Q: What is the target, and where does the binder sit?

A: The target is RsbS, the antagonist of RsbT in bacterial stress signalling. The binder, a nanobody, is modelled against a largely helical patch and its adjoining loops. All structures and binding effects here are computed from modelled interfaces, not measured.

Q: Here is the target sequence: MDRIPILRMGAILLVTIQVEMHDQTALQLQDDLASRIVDTGASGVLIDISALTMVDSFIGRMLIGISGISRLLDAQTVVVGIQPAVAITLVELGLSLDGVRTALNVERGMQILQAADKGRPIGR

And here is the starting nanobody: QLQLVESGGGLVQAGGSMRLSCAASRNIELLIMGWHRQAPGKQRELVAKIFLTITLYADSVKGRFTISRDNTKNTVYLQMNSLKVEDTAVYYCAADDPVTDIDYWGQGTQVTVSS

Structure prediction before any mutation:
């Protein structure tokens, strides 16, 4: 079974989304991410989608799913590397990620997550 | 907008069981759904949450309560077993929309556990 690696960088988990992702791989990533947040006590998840030049509703829903899982487990999510065409398509699909922090790149995303960890964001 | 309506509350003896339902006015598949409760004189506290296949429970209810949902009926359930007097509270259904970052709350349903 193909698995998307989840890298641990202190209190933050990093996930890089590839150009093509099958349904089983996406579901496995969601489960793996939930398990890793619980096991490590991670406070942040950084999702790098800079490799995506186009998206569809499946990828958009998967990003919302990851963000919701993180939020459920009191972890904050930042998405980085959103290309302009991808951002437009997400808005057109009604999946604009308004409830998710974004940043230009991994370095900026890490800064956001490190700052939020010290402030202990509002859970639900 | 999203409306949430709880039902199924009432009076039950300690050790008994009860199932709460929360009907939503639209699709709940990509919403974080949950139950909170507020006992007299206490602050509202989380009971359980569900999103996709992931569930989370407060320590005080683990093993006794089960949250579930039926997306085709836009309904969330809380199965409460082995009820204790300490479970007496108003139970609220809640929804958190990760796309819009908006929270929604129901009116609440009273659960009273008698000894």
């Amino acid at each position: 079974m193909d698995r998307i690696p989840i890298l641990r960088m202190g209190a933050i988990l990093l996930v890089t989304i590839q150009v093509e992702m099958h349904d089983q791989t996406a579901l496995q990533l969601q489960d793996d991410l939930a398990s890793r947040i619980v096991d490590t006590g991670a406070s942040g998840v950084l999702i790098d989608i800079s490799a995506l030049t186009m998206v569809d509703s499946f990828i958009g829903r998967m990003l919302i799913g990851i963000s919701g899982i993180s939020r459920l487990l009191d972890a904050q999510t930042v998405v980085v590397g959103i290309q302009p065409a991808v951002a437009i398509t997400l808005v057109e699909l009604g999946l604009s990620l308004d409830g998710v922090r974004t940043a230009l790149n991994v370095e900026r995303g890490m800064q956001i997550l490190q700052a939020a960890d010290k402030g202990r964001p509002i859970g639900r | 907008q999203l409306q949430l309506v709880e039902s199924g509350g009432g009076l039950v003896q300690a050790g008994g069981s009860m199932r709460l339902s929360c009907a939503a006015s639209r699709n709940i598949e990509l919403l974080i759904m949950g139950w909170h409760r507020q006992a007299p004189g206490k602050q509202r506290e989380l009971v359980a949450k569900i999103f996709l296949t992931i569930t989370l429970y407060a320590d005080s209810v683990k093993g006794r309560f089960t949250i579930s949902r039926d997306n085709t009926k836009n309904t969330v359930y809380l199965q409460m077993n082995s009820l204790k007097v300490e479970d007496t509270a108003v139970y609220y259904c809640a929804a958190d929309d990760p796309v819009t970052d908006i929270d929604y709350w129901g009116q609440g349903t009273q659960v009273t556990v008698s000894s």

What holds them together?

A: Numbering each chain sequentially, CDR1 meets target Arg61, Gly68 and Arg71. CDR2 covers target Ala34, Gly65, Gly68, Ile69 and Leu72, while CDR3 reaches target Ile64, Gly68, Arg71 and Gly99. Each mutant is built from and compared with the baseline, the best design so far.

Q: In CDR3, Val99 touches target Ile64 and shares a backbone hydrogen bond with target Gly99. Is V99L expected to increase affinity?

A: No; a large decrease is expected. The mutant cannot be placed reliably, perhaps because this spot suits a short, branched side chain.

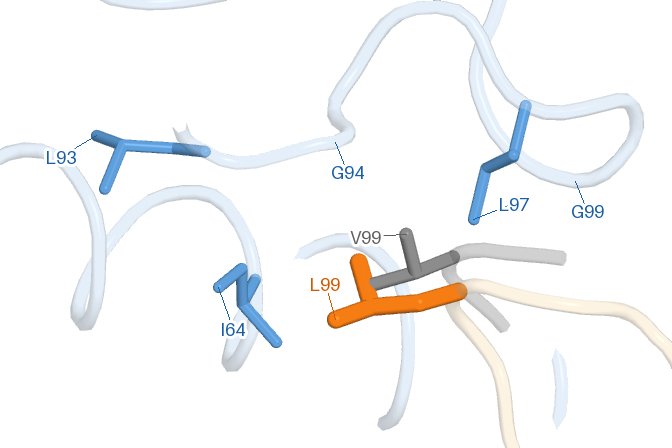
V99L near target Ile64 and Gly99, with the old side chain gray, the new one orange and target residues blue. Dashes in these pictures mark polar contacts in a single prediction; only those that persist from model to model count as bonds in the text.

Q: Does V99F at that same position improve binding when paired with D103W, at a CDR3 residue with no consistent target contact?

A: No, predicted binding is far worse, with no dependable pose. Extra bulk at binder position 99 may again be responsible, but the mutations are not separated.

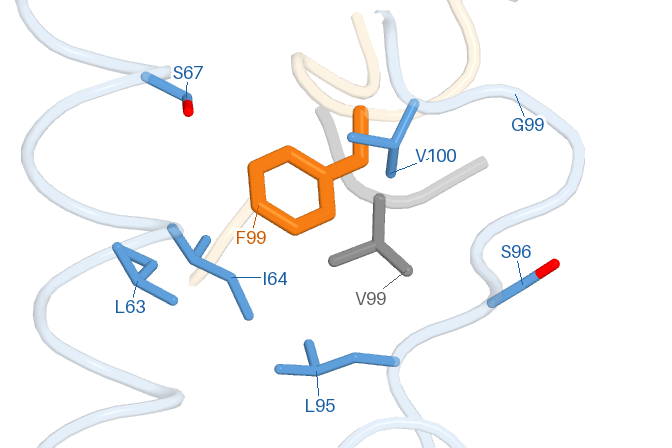
V99F near target Ile64, Ser67 and Leu95.

Q: Leu56 in CDR2 rests against target Leu72. True or false: L56K strengthens binding.

A: True, predicted binding improves, and L56K joins the baseline. The lysine forms a salt bridge with target Asp74, which probably outweighs binder Leu52 losing contact with target Gly65.

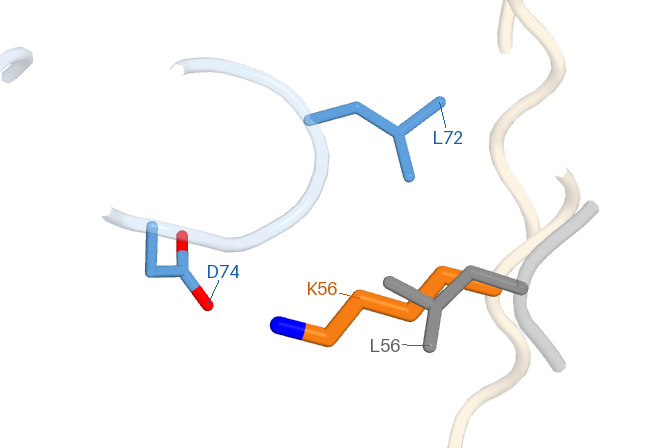
L56K beside target Leu72 and Asp74.

Q: Lys49 in CDR2 also lies against target Leu72. Is K49W expected to increase affinity?

A: No; a steep drop is expected. No convincing complex emerges, and a rigid ring may not fit where the slender lysine does.

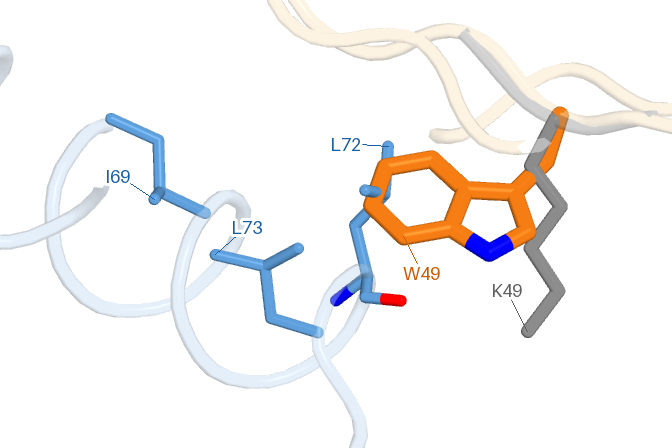
K49W overlaid on the earlier pose, near target Ile69, Leu72 and Leu73.

Q: In this baseline, Leu30 of CDR1 touches target Ile64. Does L30V improve binding?

A: No, it is predicted to make binding much worse. The binder's placement becomes uncertain; branching closer to the backbone may spoil leucine's fit.

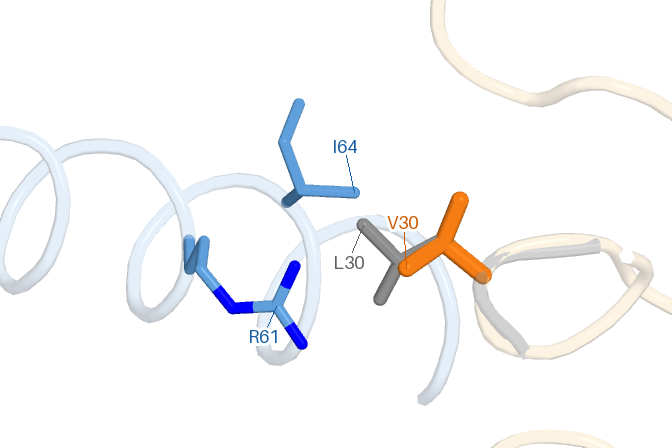
L30V overlaid on the earlier pose, near target Arg61 and Ile64.

Q: Phe51 in CDR2 covers target Gly65, Gly68 and Ile69. True or false: F51Q strengthens binding.

A: False; modelled binding gets far weaker, without a trustworthy pose. Glycines leave a flat stretch of helix exposed, and a polar amide is probably a poor cover for it.

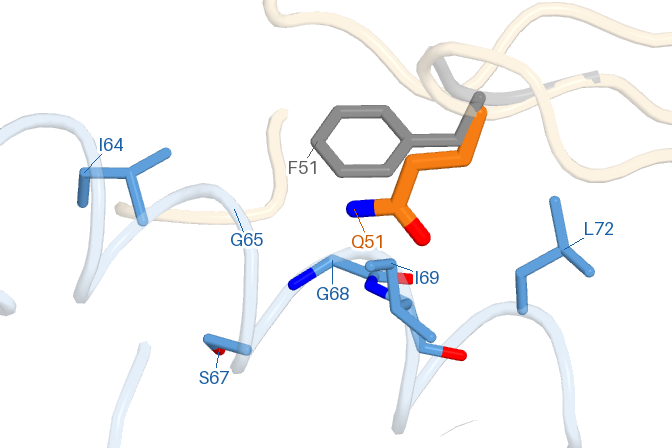
F51Q overlaid on the earlier pose, facing target Gly65, Gly68 and Ile69.

Q: Ile54 in CDR2 touches target Ala34 and Leu72, and Pro98 in CDR3 touches target Gly68. Are I54V and P98Y together expected to increase affinity?

A: No; little change is expected, so neither is kept. The valine moves to target Ile69 and Leu73. The tyrosine meets target Ser67, Gly68 and Arg71 and hydrogen-bonds to the backbone of target Ile64. Binder Ile32 gains target Leu72, while binder Val99 loses target Ile64. Gains and losses may cancel.

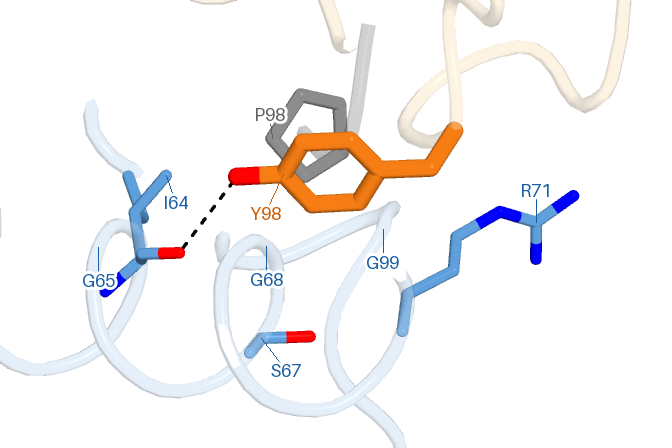
P98Y among target Ile64, Ser67, Gly68 and Arg71.

Q: In CDR2, Ile50 only grazes target Leu72, while Phe51 covers the glycine patch. Does I50W with F51W improve binding?

A: No, computed binding is much worse, and no clear arrangement is found. Two tryptophans may crowd the interface or distort the loop, though neither can be blamed individually.

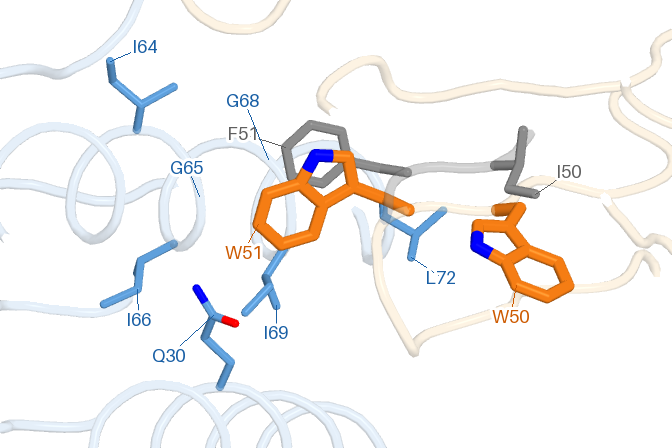
F51W and I50W near target Gly65, Gly68, Ile69 and Leu72.

Q: Asp101 in CDR3 forms a salt bridge with target Arg71. True or false: D101Y strengthens binding.

A: False; predicted binding gets weaker. The tyrosine lies against target Arg71 and Gly99, hydrogen-bonding to the latter's backbone. The salt bridge goes, and binder Leu52 loses target Ile69, so the ring may nudge the binder out of position.

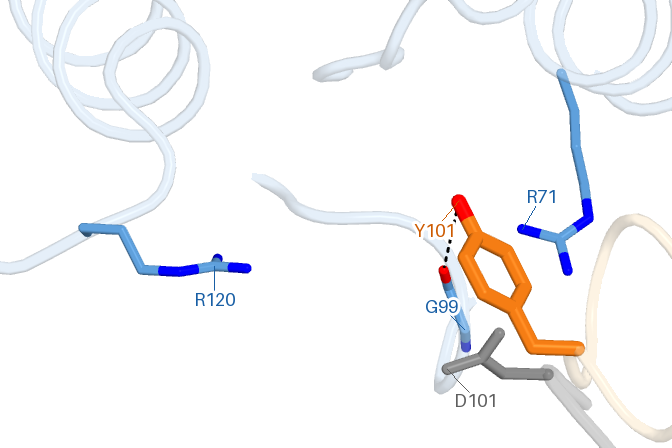
D101Y near target Arg71, Gly99 and Arg120.

Q: Is D101S, replacing the same bridging aspartate, expected to increase affinity?

A: No; essentially no change is expected, and the aspartate stays. Serine only brushes target Arg71 and Gly99. This suggests that the bridge is dispensable and that tyrosine's problem is its bulk.

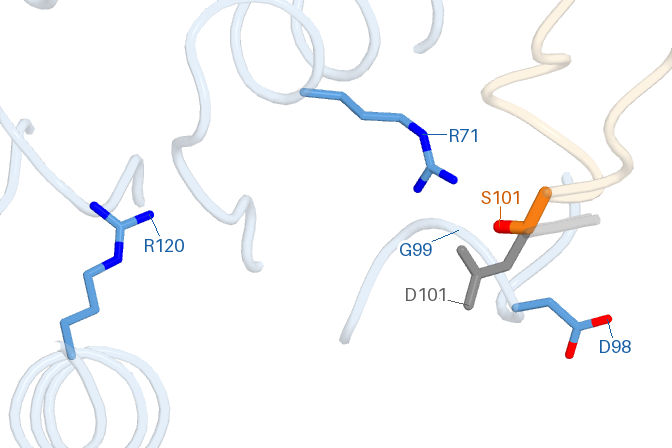
D101S near target Arg71, Asp98 and Gly99.

Q: Asp96 in CDR3 also pairs with target Arg71. Does D96Y improve binding?

A: No, it is predicted to be roughly neutral and is not kept. The tyrosine leans on target Arg71, which loses both salt bridges. Binder Lys49 gains one with target Asp74, and binder Pro98 trades target Gly68 for Ile64 and a backbone hydrogen bond with target Gly99. These shifts plausibly compensate.

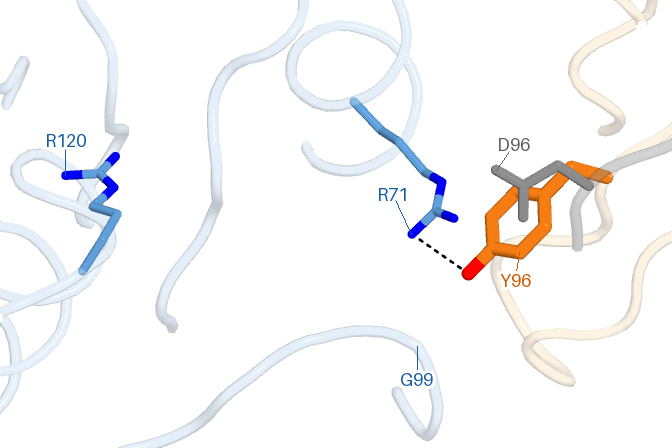
D96Y near target Arg71, Gly99 and Arg120.

Q: Asp97 in CDR3 has only marginal contact with target Arg71. True or false: D97E strengthens binding.

A: False; binding is predicted to weaken sharply, with no reliable placement. The contacts do not explain this, though the aspartate might support the loop's shape.

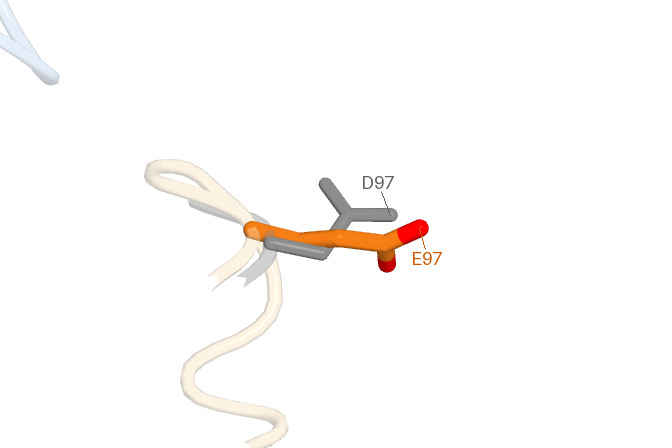
D97E, with no target residue close enough to be drawn.

Q: Binder Phe51 sits on the glycine patch, and binder Asp96 bridges to target Arg71. Are F51V and D96E together expected to increase affinity?

A: Yes, an increase is expected, and both enter the baseline. The valine contacts target Gly68, Ile69 and Leu72, while the glutamate hardly reaches target Arg71. Binder Leu52 regains target Gly65, and binder Lys56 adds target Leu72. A smaller hydrophobic residue may let CDR2 settle closer, but the credit belongs to the pair.

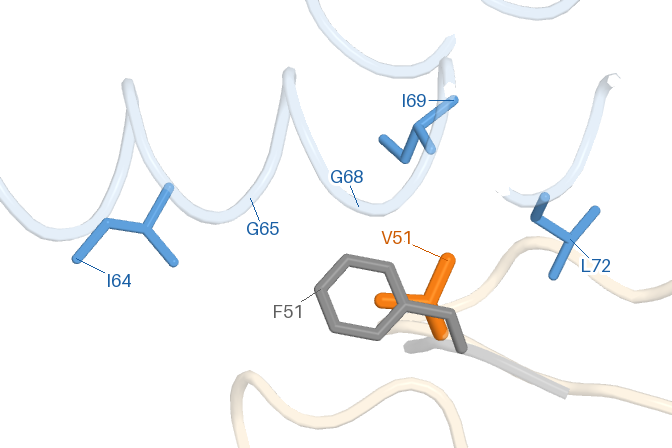
F51V facing target Gly68, Ile69 and Leu72.

Q: Leu30 in CDR1 now touches target Arg61 and Ile64. Does L30I improve binding?

A: No, predicted binding is far worse, and the pose is unresolved. Isoleucine branches next to the backbone as valine does, suggesting that shape matters here beyond size.

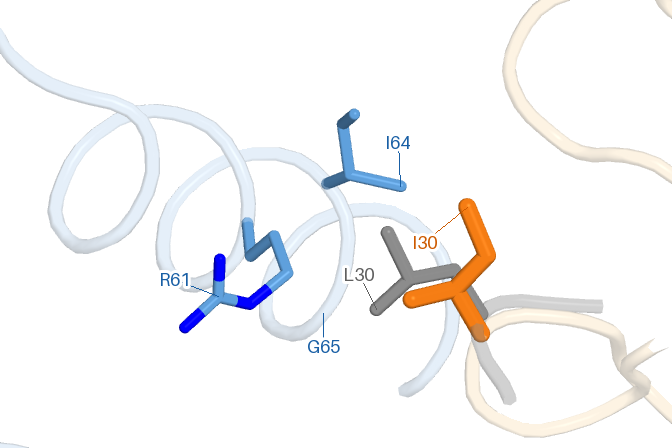
L30I near target Arg61, Ile64 and Gly65.

Q: Pro98 in CDR3 rests on target Gly68. True or false: P98I strengthens binding.

A: True, predicted binding improves greatly, and P98I is kept. The isoleucine contacts target Ile64, Ser67, Arg71 and Gly99, taking over the backbone hydrogen bond to that glycine from binder Val99. That valine now touches target Leu95 and hydrogen-bonds through its backbone to target Ser96, while binder Leu52 reaches target Gln30. Replacing proline frees a backbone NH, which, with a compact hydrophobic side chain, probably helps CDR3 lie along the target's loop.

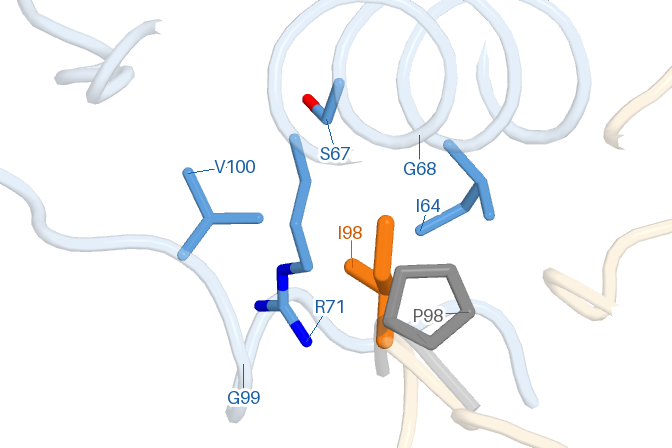
P98I among target Ile64, Ser67, Arg71 and Gly99.

Q: Ile32 in CDR1 contacts target Gly68 and Arg71, and Lys49 in CDR2 contacts target Leu72. Are I32H and K49H together expected to increase affinity?

A: No; a large decrease is expected, with no well-defined complex. Polar rings may substitute poorly for aliphatic packing, though either mutation could be responsible.

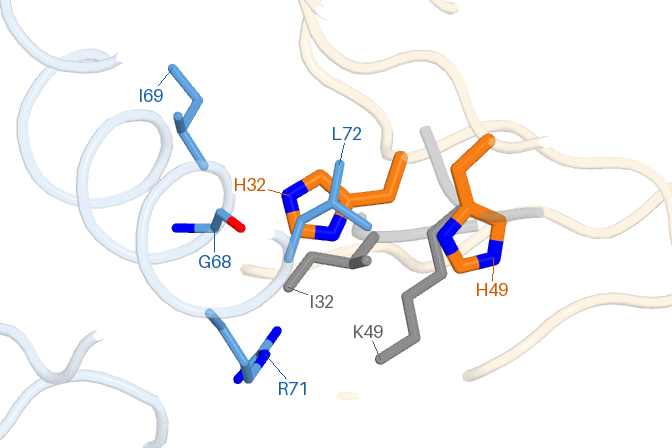
I32H and K49H near target Gly68, Arg71 and Leu72.

Q: Which design comes out best overall?

A: The one carrying F51V, L56K, D96E and P98I. It is predicted to bind far better than the start, through a confidently modelled interface in which binder Glu29, Lys56 and Glu96 form salt bridges with target Arg61, Asp74 and Arg71, respectively.

Its sequence is: QLQLVESGGGLVQAGGSMRLSCAASRNIELLIMGWHRQAPGKQRELVAKIVLTITKYADSVKGRFTISRDNTKNTVYLQMNSLKVEDTAVYYCAAEDIVTDIDYWGQGTQVTVSS

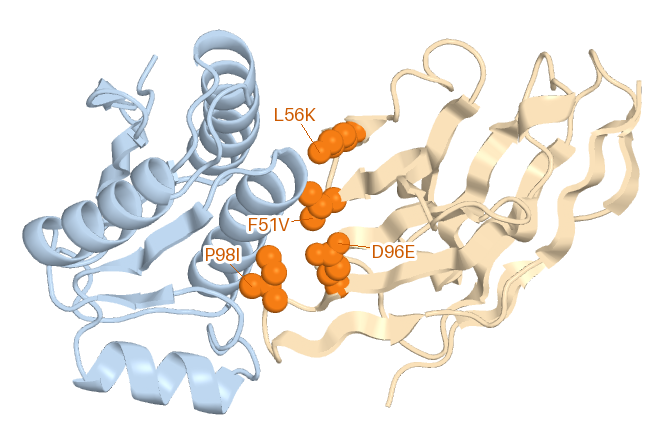
The whole final complex, with the target pale blue, the binder pale orange and side chains that differ from the start as orange spheres.

Q: What does this target want from a binder?

A: The predictions favor aliphatic cover for the target helix from Ile64 to Leu72. On the binder, that means Leu30, Ile32, Leu52, Ile54 and Val51, the last supported only alongside Glu96. They also favor binder Ile98 and Val99, which combine packing with backbone hydrogen bonds to the target's loop, Lys49 against target Leu72, and Lys56 facing target Asp74. Individual salt bridges to target Arg71 appear less important.

They disfavor early branching at binder position 30, rings at 49, a polar amide at 51, paired tryptophans at 50 and 51, and added bulk at 99 or 101. They also favor keeping binder Asp97, where even a conservative mutation is costly despite its scant contact.